Mutating an antibody Fv against a Rhizobium RelE/ParE family toxin

The target is a type II toxin-antitoxin system RelE/ParE family toxin from Rhizobium.

Target sequence: MVAYRFYARADEAQDKIWSDTVEASGEKPADACILGLHAYLQRLCRDRLIWRRLPQRLAVQRSAYIGRYEHHYVFLREFDSGDLGVMSVLQNV

Starting Fv, with heavy (HC) and light (LC) chains each numbered sequentially: VH: QVQLQQSGPELVKPGASVKISCKASGYSSLLFRINWVKQRPGQGLEWIGRIIPYTGSPNYSEKFKGKATLTADKSSSTAYMHLSSLTSVDSAVYFCARFMFGYYGSKKKGYWGQGTSVTVSS VL: DILLTQSPAILSVSPGERVSLSCRASQSADDYVHWYQQRTNGSPRPLIKYTENRMSGIPSRFSGSGSGTDFTLNINSVESEDIADYFCQQSFNYPFTFGAGTKLELK

Here is the predicted structure of the unmutated complex.
Amino acid sequence: MVAYRFYARADEAQDKIWSDTVEASGEKPADACILGLHAYLQRLCRDRLIWRRLPQRLAVQRSAYIGRYEHHYVFLREFDSGDLGVMSVLQNV
Amino acid sequence: QVQLQQSGPELVKPGASVKISCKASGYSSLLFRINWVKQRPGQGLEWIGRIIPYTGSPNYSEKFKGKATLTADKSSSTAYMHLSSLTSVDSAVYFCARFMFGYYGSKKKGYWGQGTSVTVSS
Amino acid sequence: DILLTQSPAILSVSPGERVSLSCRASQSADDYVHWYQQRTNGSPRPLIKYTENRMSGIPSRFSGSGSGTDFTLNINSVESEDIADYFCQQSFNYPFTFGAGTKLELK
């Protein structure tokens, strides 16, 4: 079974997303946003065909991918085990 | 108001195990990483690891692999740390904490439990 | 692992003095360094996150500065309530690590 794991910076980005959303919209919307991100990652784990490769000129690794969840880009890698690595989450401008 | 409430003190014999609880209130039960930190008397702080309650996914400091096991029950907003094969060096105060590192401009601070004293007496 | 070395280990001061507490990282932690106050028998209290960002409810006499490997916590005019242990922590890489602390005491 494919699983997903977070790098330290991606863990911290979730804190930022939650805190920013609380300030803008309150705790319920912030929780919903984080739950939706995890649901999106679980969907990626179930269906490798929806993984989008990062353009090779931008990739630092052979197994680099990019995803989009609401107002954020999610930068991903594939571990040798087949697991999904979440390297960073950046605001979509 | 956000609080992390830890279970009470433990006095145990060498070789025993203990399970410490950390209950979150004032936040959604699907909260973020709960970190665990060890403090021996008169000494500094050691990061044991963290768990993401939503996924049950732990991350451990290498020093504590095999010693500590982190779990969570998101329905009760409670994180747990199990410490096994206790010896005198495991005697310490153990904290659970939610670090609020995220946004640089955010003035929100993290929250720490009150600590759980574990004493391993020979 | 990023080792944090705090100095001095013990600092004796009079009320009203300005003090500076040092935290040096064994390799770059960028600005991912945080400061805590811990009173006797208390839990760590967050003071500063990301080197210089004072947390809500923390008096303005506390400030932080630094980058890379050298970080400083300043207390502009020490008050008796500031007597405590002070720790730095890095969150740049796993495992997270803490300094050994500086004990601030009154003369």

All structures here are computed, and every statement about binding is a prediction drawn from a modelled interface, not a measurement.

1. The first round applies HC Phe32Tyr + Arg33Thr + Lys109Tyr to the starting design, a parent with no reliable pose from which to read contacts. Predicted affinity falls. The variant also lacks a dependable pose, so the cause is unknown.

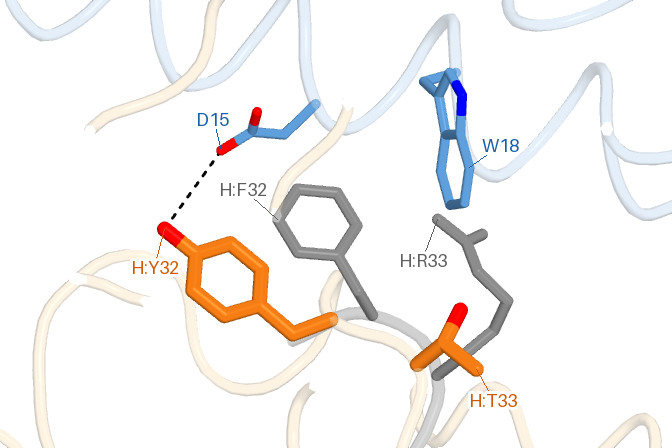
HC Phe32Tyr + Arg33Thr near target Asp15 and Trp18, with the parent overlaid on the variant's pose, old side chains gray, new ones orange and target residues blue. Here and below, any dashes link polar atoms that lie close in one sampled model; the description keeps to bonds found in a majority of the models.

2. LC Phe92Gly removes an aromatic ring from CDR-L3, where the parent's contacts are undefined. The mutation is predicted to be damaging and is dropped. Glycine generally loosens a loop, but neither complex is placed well enough to support an explanation.

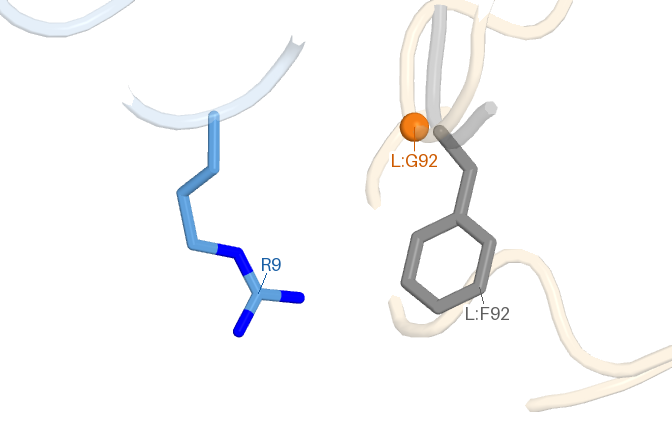
LC Phe92Gly beside target Arg9.

3. HC Arg33Thr + Tyr103Pro removes a charge from CDR-H1 and puts proline into CDR-H3, at positions with no established partners. The variant is expected to be a weaker binder. Its pose remains uncertain, and the two effects cannot be separated.

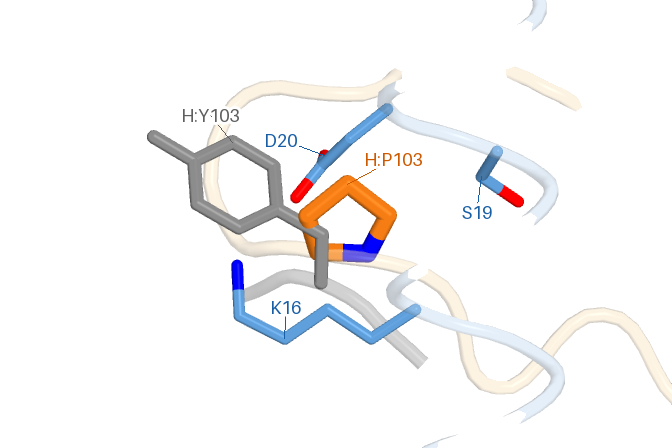
HC Tyr103Pro with target Lys16, Ser19 and Asp20.

4. HC Phe32Gly + Thr55Arg strips a ring from CDR-H1 and adds a long cation to CDR-H2, again with the old contacts unknown. The pair is expected to reduce affinity. No trustworthy interface emerges to show why, and the starting design remains the parent.

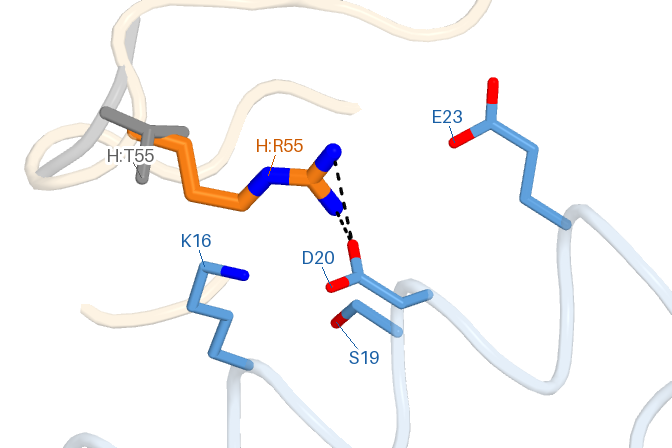
HC Thr55Arg near target Lys16, Ser19, Asp20 and Glu23, with the parent overlaid on the variant's pose.

5. HC Ile52Leu moves the branch point of a CDR-H2 side chain whose contacts are unresolved. Predicted affinity rises sharply, and this variant becomes the parent. A defined pose appears, yet HC Leu52 only grazes target His38. So light a contact does not explain the gain, which may arise indirectly from how the loop settles.

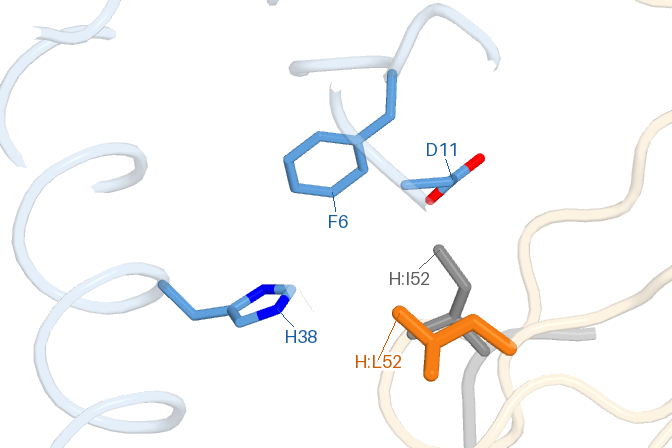
HC Ile52Leu among target Phe6, Asp11 and His38.

6. This round introduces HC Arg33Tyr + Tyr103Asp. In the parent, HC Arg33 lies against target Asp11, forms a salt bridge with it and hydrogen-bonds to target Gln14, while HC Tyr103 has no lasting partner. The pair is predicted to weaken binding. The Fv adopts a different pose, with HC Tyr33 disengaged and HC Asp103 just brushing target Gln14 and His38. Losing the cation opposite an acidic helix is a plausible cause.

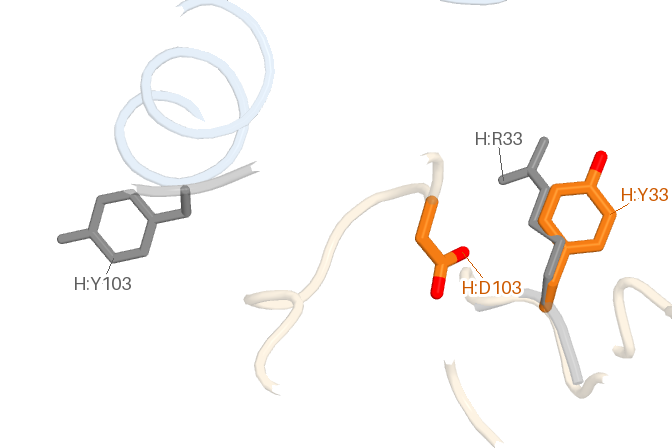
HC Arg33Tyr + Tyr103Asp, with the parent overlaid on the variant's pose and no target residue near enough to draw.

7. HC Phe101Ser + Tyr103Pro replaces two CDR-H3 aromatics, of which only Phe101 makes steady contact, resting on target Asp15. The change is predicted to be tolerated, and the parent is kept. Neither new residue holds the target, but HC Met100 now meets target Asp15 and LC Ser91 hydrogen-bonds to target Glu12. These contacts may compensate for the missing ring.

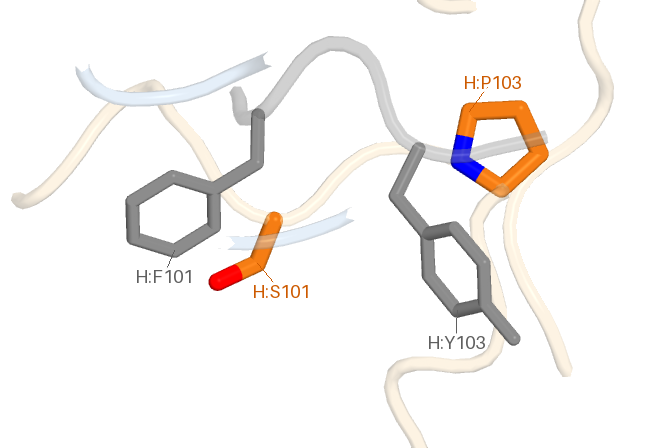
HC Phe101Ser + Tyr103Pro, with the parent overlaid on the variant's pose and no target residue within drawing range.

8. HC Gly102Glu adds an acidic side chain where CDR-H3 skims target Asp15, Lys16 and Ser19. It is predicted to be severely damaging. The complex no longer has a reliable pose. A carboxylate here would probably be repelled by target Glu12 and Asp15, and there may be little room for any side chain.

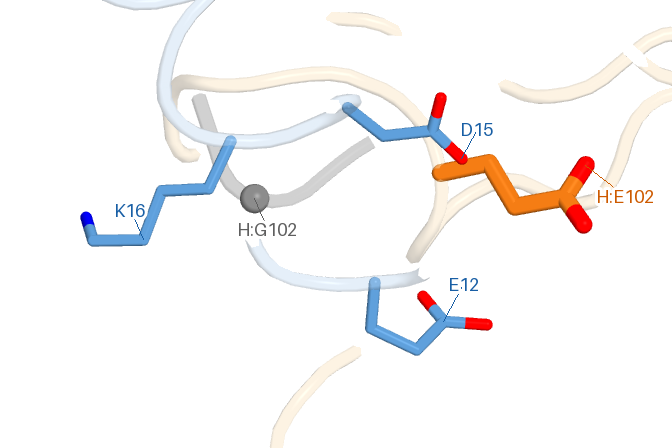
HC Gly102Glu near target Glu12, Asp15 and Lys16, with the variant overlaid on the parent's pose.

9. HC Leu52Glu + HC Asn59Thr + LC Phe92Tyr alters both chains. The leucine grazes target His38, the asparagine lightly meets target Phe6 and Asp11, and the phenylalanine leans on target Arg9. Predicted affinity falls. In a shifted pose, HC Glu52 brushes target Asp11 and His38, HC Thr59 loses contact, and LC Tyr92 makes a backbone hydrogen bond to target Arg9. Placing an acid beside target Asp11 may be costly, though no mutation is isolated.

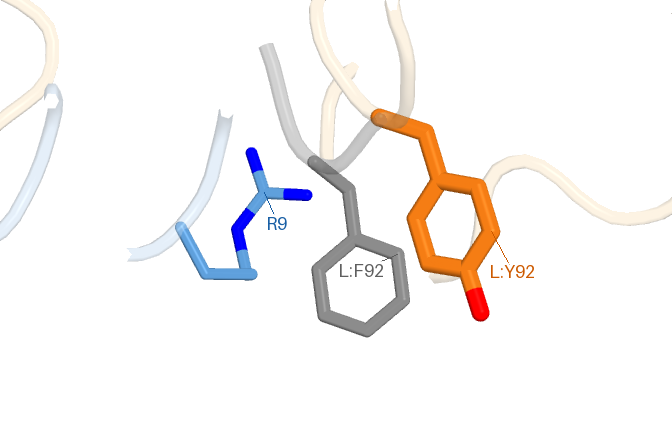
LC Phe92Tyr beside target Arg9.

10. HC Tyr54His + LC Phe92Leu + LC Tyr94Asp exchanges three aromatics. HC Tyr54 covers target Leu35 and His38, and LC Phe92 rests on target Arg9. LC Tyr94 lies over target Tyr7 and Ala8 and hydrogen-bonds to target Asp11. The variant is expected to be a much weaker binder. Its contacts cannot be assigned, but lost aromatic packing and a new acid near target Asp11 are both reasonable suspects.

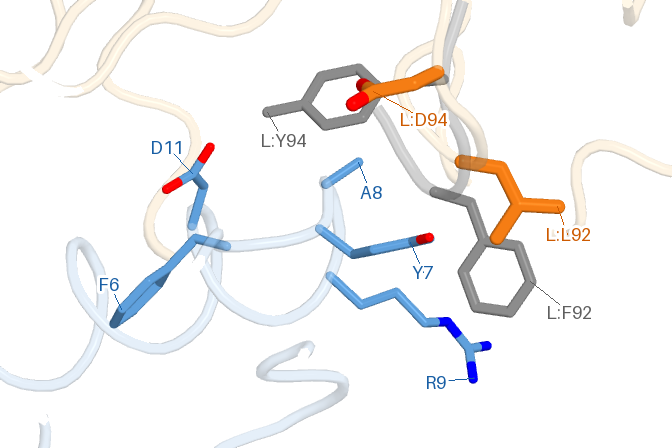
LC Phe92Leu + Tyr94Asp with target Phe6, Tyr7, Ala8, Arg9 and Asp11.

11. HC Arg33Lys + Ser57Asn changes the cation that engages target Asp11 and Gln14, along with a CDR-H2 serine that has no steady partner. The pair is predicted to strengthen binding and is carried forward. As the pose shifts, HC Lys33 forms salt bridges with both target Asp11 and Asp15, one helical turn apart. HC Asn57 hydrogen-bonds to the backbone of target Tyr4 and nestles against target Tyr4, Phe6 and His38. HC Leu30 also takes over from HC Leu31 on target Asp31 and Leu35. Both better charge pairing and an amide able to reach the target's strand could contribute.

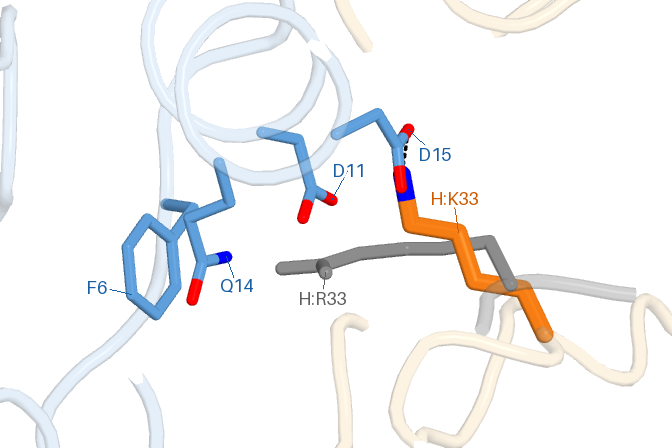
HC Arg33Lys with target Phe6, Asp11, Gln14 and Asp15.

12. HC Tyr54Gln + Lys108Arg replaces a tyrosine that now lacks steady contact and a lysine paired with target Asp15. Predicted affinity is essentially unchanged, so the parent stays. HC Arg108 preserves the salt bridge and HC Gln54 grazes target Leu35, while HC Leu30 loses its packing. Either cation appears adequate at HC position 108.

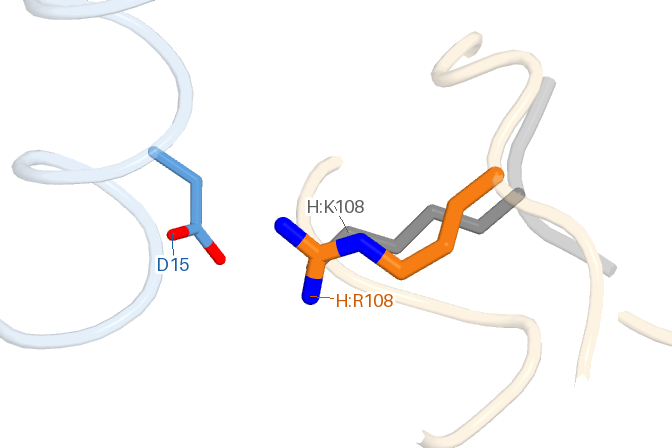
HC Lys108Arg beside target Asp15.

13. Next comes HC Gly102Asn + HC Lys108Ser + LC Phe92Tyr. The glycine skims target Glu12 and Asp15, the lysine pairs with target Asp15, and the phenylalanine makes a backbone hydrogen bond to target Arg9. The combination is expected to reduce affinity greatly. HC Ser108 offers no salt bridge, HC Asn102 only brushes target Glu12, and LC Tyr92 retains faint contact with target Ala8 and Arg9. Some CDR-H1 packing also disappears. The lost charge pair and the replacement of a flexible glycine may both matter.

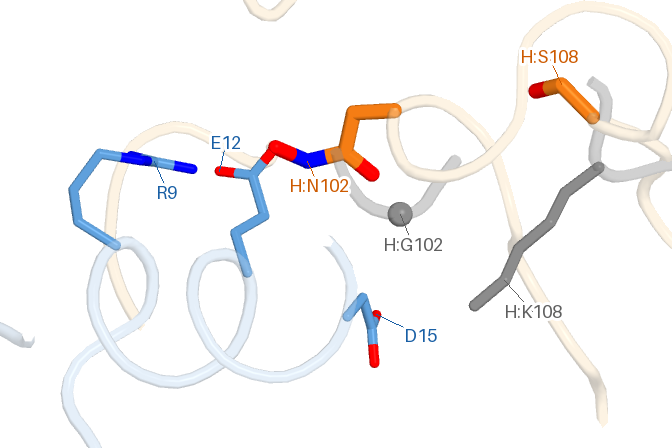
HC Gly102Asn + Lys108Ser with target Arg9, Glu12 and Asp15.

14. HC Asn57Gly + LC Tyr32Lys + LC Phe92Met acts on two regions. HC Asn57 engages target Tyr4, Phe6 and His38. Both LC residues hydrogen-bond to target Arg9, and LC Tyr32 also lies across target Arg9 and Glu12. Predicted affinity falls steeply. The pose shifts, HC Gly57 holds nothing, and LC Met92 merely grazes target Ala8. LC Lys32 gains a salt bridge to target Glu12, apparently too little to repay the lost hydrogen bonds and packing.

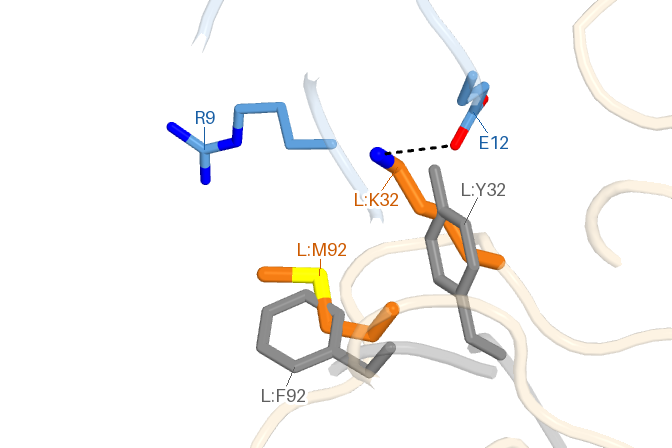
LC Tyr32Lys + Phe92Met beside target Arg9 and Glu12.

15. This round combines HC Leu31Ile + LC Tyr32Trp + LC Ser91Lys. The leucine sits among target Gln14, Asp15, Trp18 and Ile34, the tyrosine engages target Arg9 and Glu12, and the serine makes a backbone hydrogen bond to target Arg9. The set is predicted to be damaging. HC Ile31 now covers target Trp18, Asp31, Ile34 and Leu35, largely at the expense of HC Leu30. LC Trp32 rests on target Glu12, and LC Lys91 forms a salt bridge with it. Both abandon target Arg9, which may again outweigh a new ion pair.

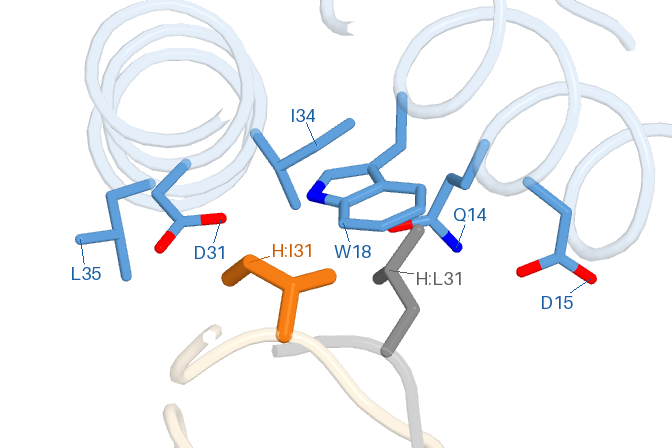
HC Leu31Ile among target Gln14, Asp15, Trp18, Asp31, Ile34 and Leu35.

16. HC Leu30Val + HC Leu52Ile + LC Phe92Gly shortens two side chains and restores the original isoleucine. HC Leu30 lies on target Asp31, Ile34 and Leu35, HC Leu52 grazes target Gln14 and His38, and LC Phe92 has its backbone hydrogen bond to target Arg9. The set is predicted to be advantageous and becomes the parent. HC Val30 keeps the same partners, HC Ile52 brushes target Asp11, Gln14 and His38, and LC Gly92 skims target Ala8 and Arg9. LC Ser91 loses its bond to target Arg9. These contacts do not explain the gain. Rounds 2 and 5 pointed the other way for two of the mutations, so either their effects depend on context or the valine outweighs them.

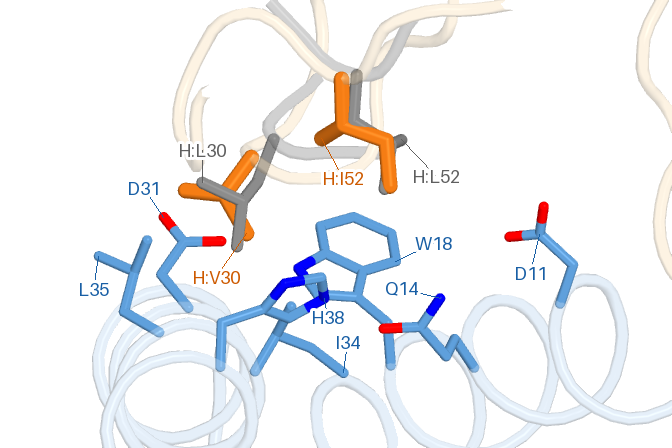
HC Leu30Val + Leu52Ile with target Asp11, Gln14, Trp18, Asp31, Ile34, Leu35 and His38.

17. LC Tyr94Asn replaces a residue that spans target Phe6, Tyr7, Ala8 and Asp11 and hydrogen-bonds to that aspartate. This single mutation is predicted to weaken binding greatly. LC Asn94 makes no lasting contact, and the shifted pose separates HC Leu31 from target Trp18, and HC Asn59 and Glu62 from target Arg5. The tyrosine probably helps orient the whole Fv, with a reach and flat surface that a short amide cannot supply.

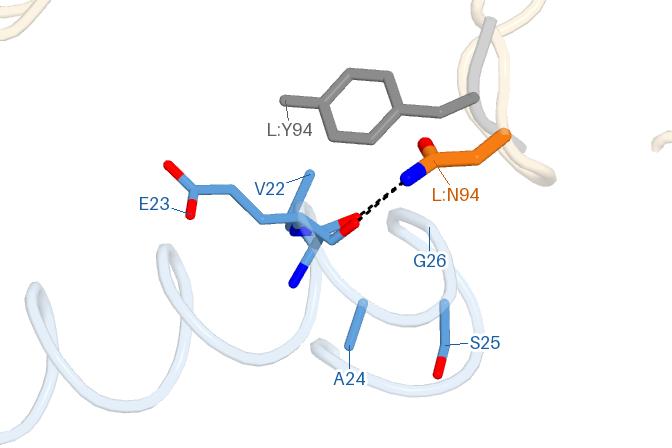
LC Tyr94Asn with target Val22, Glu23, Ala24, Ser25 and Gly26, the parent being overlaid on the variant's pose.

18. HC Asn57Ser + HC Lys108Asp + LC Ser91Tyr changes the asparagine bonded to target Tyr4, the lysine paired with target Asp15, and a serine that grazes target Ala8. The variant is expected to be a far weaker binder and is discarded. No dependable pose remains. Charge reversal opposite target Asp15, loss of the amide and added bulk in CDR-L3 could each contribute.

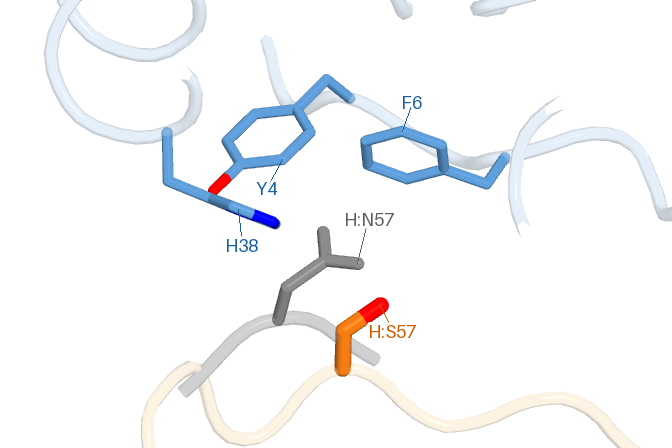
HC Asn57Ser with target Tyr4, Phe6 and His38.

The best design is that of round 16, which has a confidently modelled interface and is predicted to bind far more strongly than the start. It carries HC Leu30Val + HC Arg33Lys + HC Ser57Asn + LC Phe92Gly, with HC position 52 back at isoleucine.

Final sequence: VH: QVQLQQSGPELVKPGASVKISCKASGYSSVLFKINWVKQRPGQGLEWIGRIIPYTGNPNYSEKFKGKATLTADKSSSTAYMHLSSLTSVDSAVYFCARFMFGYYGSKKKGYWGQGTSVTVSS VL: DILLTQSPAILSVSPGERVSLSCRASQSADDYVHWYQQRTNGSPRPLIKYTENRMSGIPSRFSGSGSGTDFTLNINSVESEDIADYFCQQSGNYPFTFGAGTKLELK

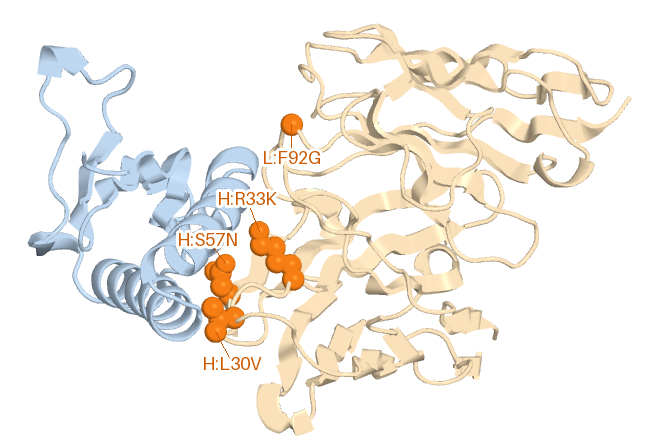
The whole final complex, with the target pale blue, the binder pale orange and side chains that differ from the start as orange spheres.

The predictions favor a binder that meets the target's acidic helix with cations. HC Lys33 spans target Asp11 and Asp15, HC Arg50 also pairs with target Asp11, and either lysine or arginine at HC position 108 serves target Asp15. The clearest single preference is for tyrosine at LC position 94, lying across target Phe6 to Ala8 and hydrogen-bonding to target Asp11.

Around this core, the models favor amides at HC positions 57 and 59, which bond to the backbone of the target's strand, and aliphatic side chains at HC positions 30 and 31, against target Trp18, Ile34 and Leu35. LC Tyr32 covers target Arg9 and Glu12. Acids suit positions facing target arginines, as with LC Asp30 at Arg9 and HC Glu62 at Arg5. HC Tyr103 lies along the acidic helix in the final model, although an earlier parent tolerates its loss.

The predictions argue against acids near target Asp11, Glu12 or Asp15, against enlarging HC Gly102, and against trading contacts with target Arg9 for a salt bridge to target Glu12. Most of these preferences come from combined mutations, and those at HC position 52 and LC position 92 in particular need testing afresh whenever the pose changes.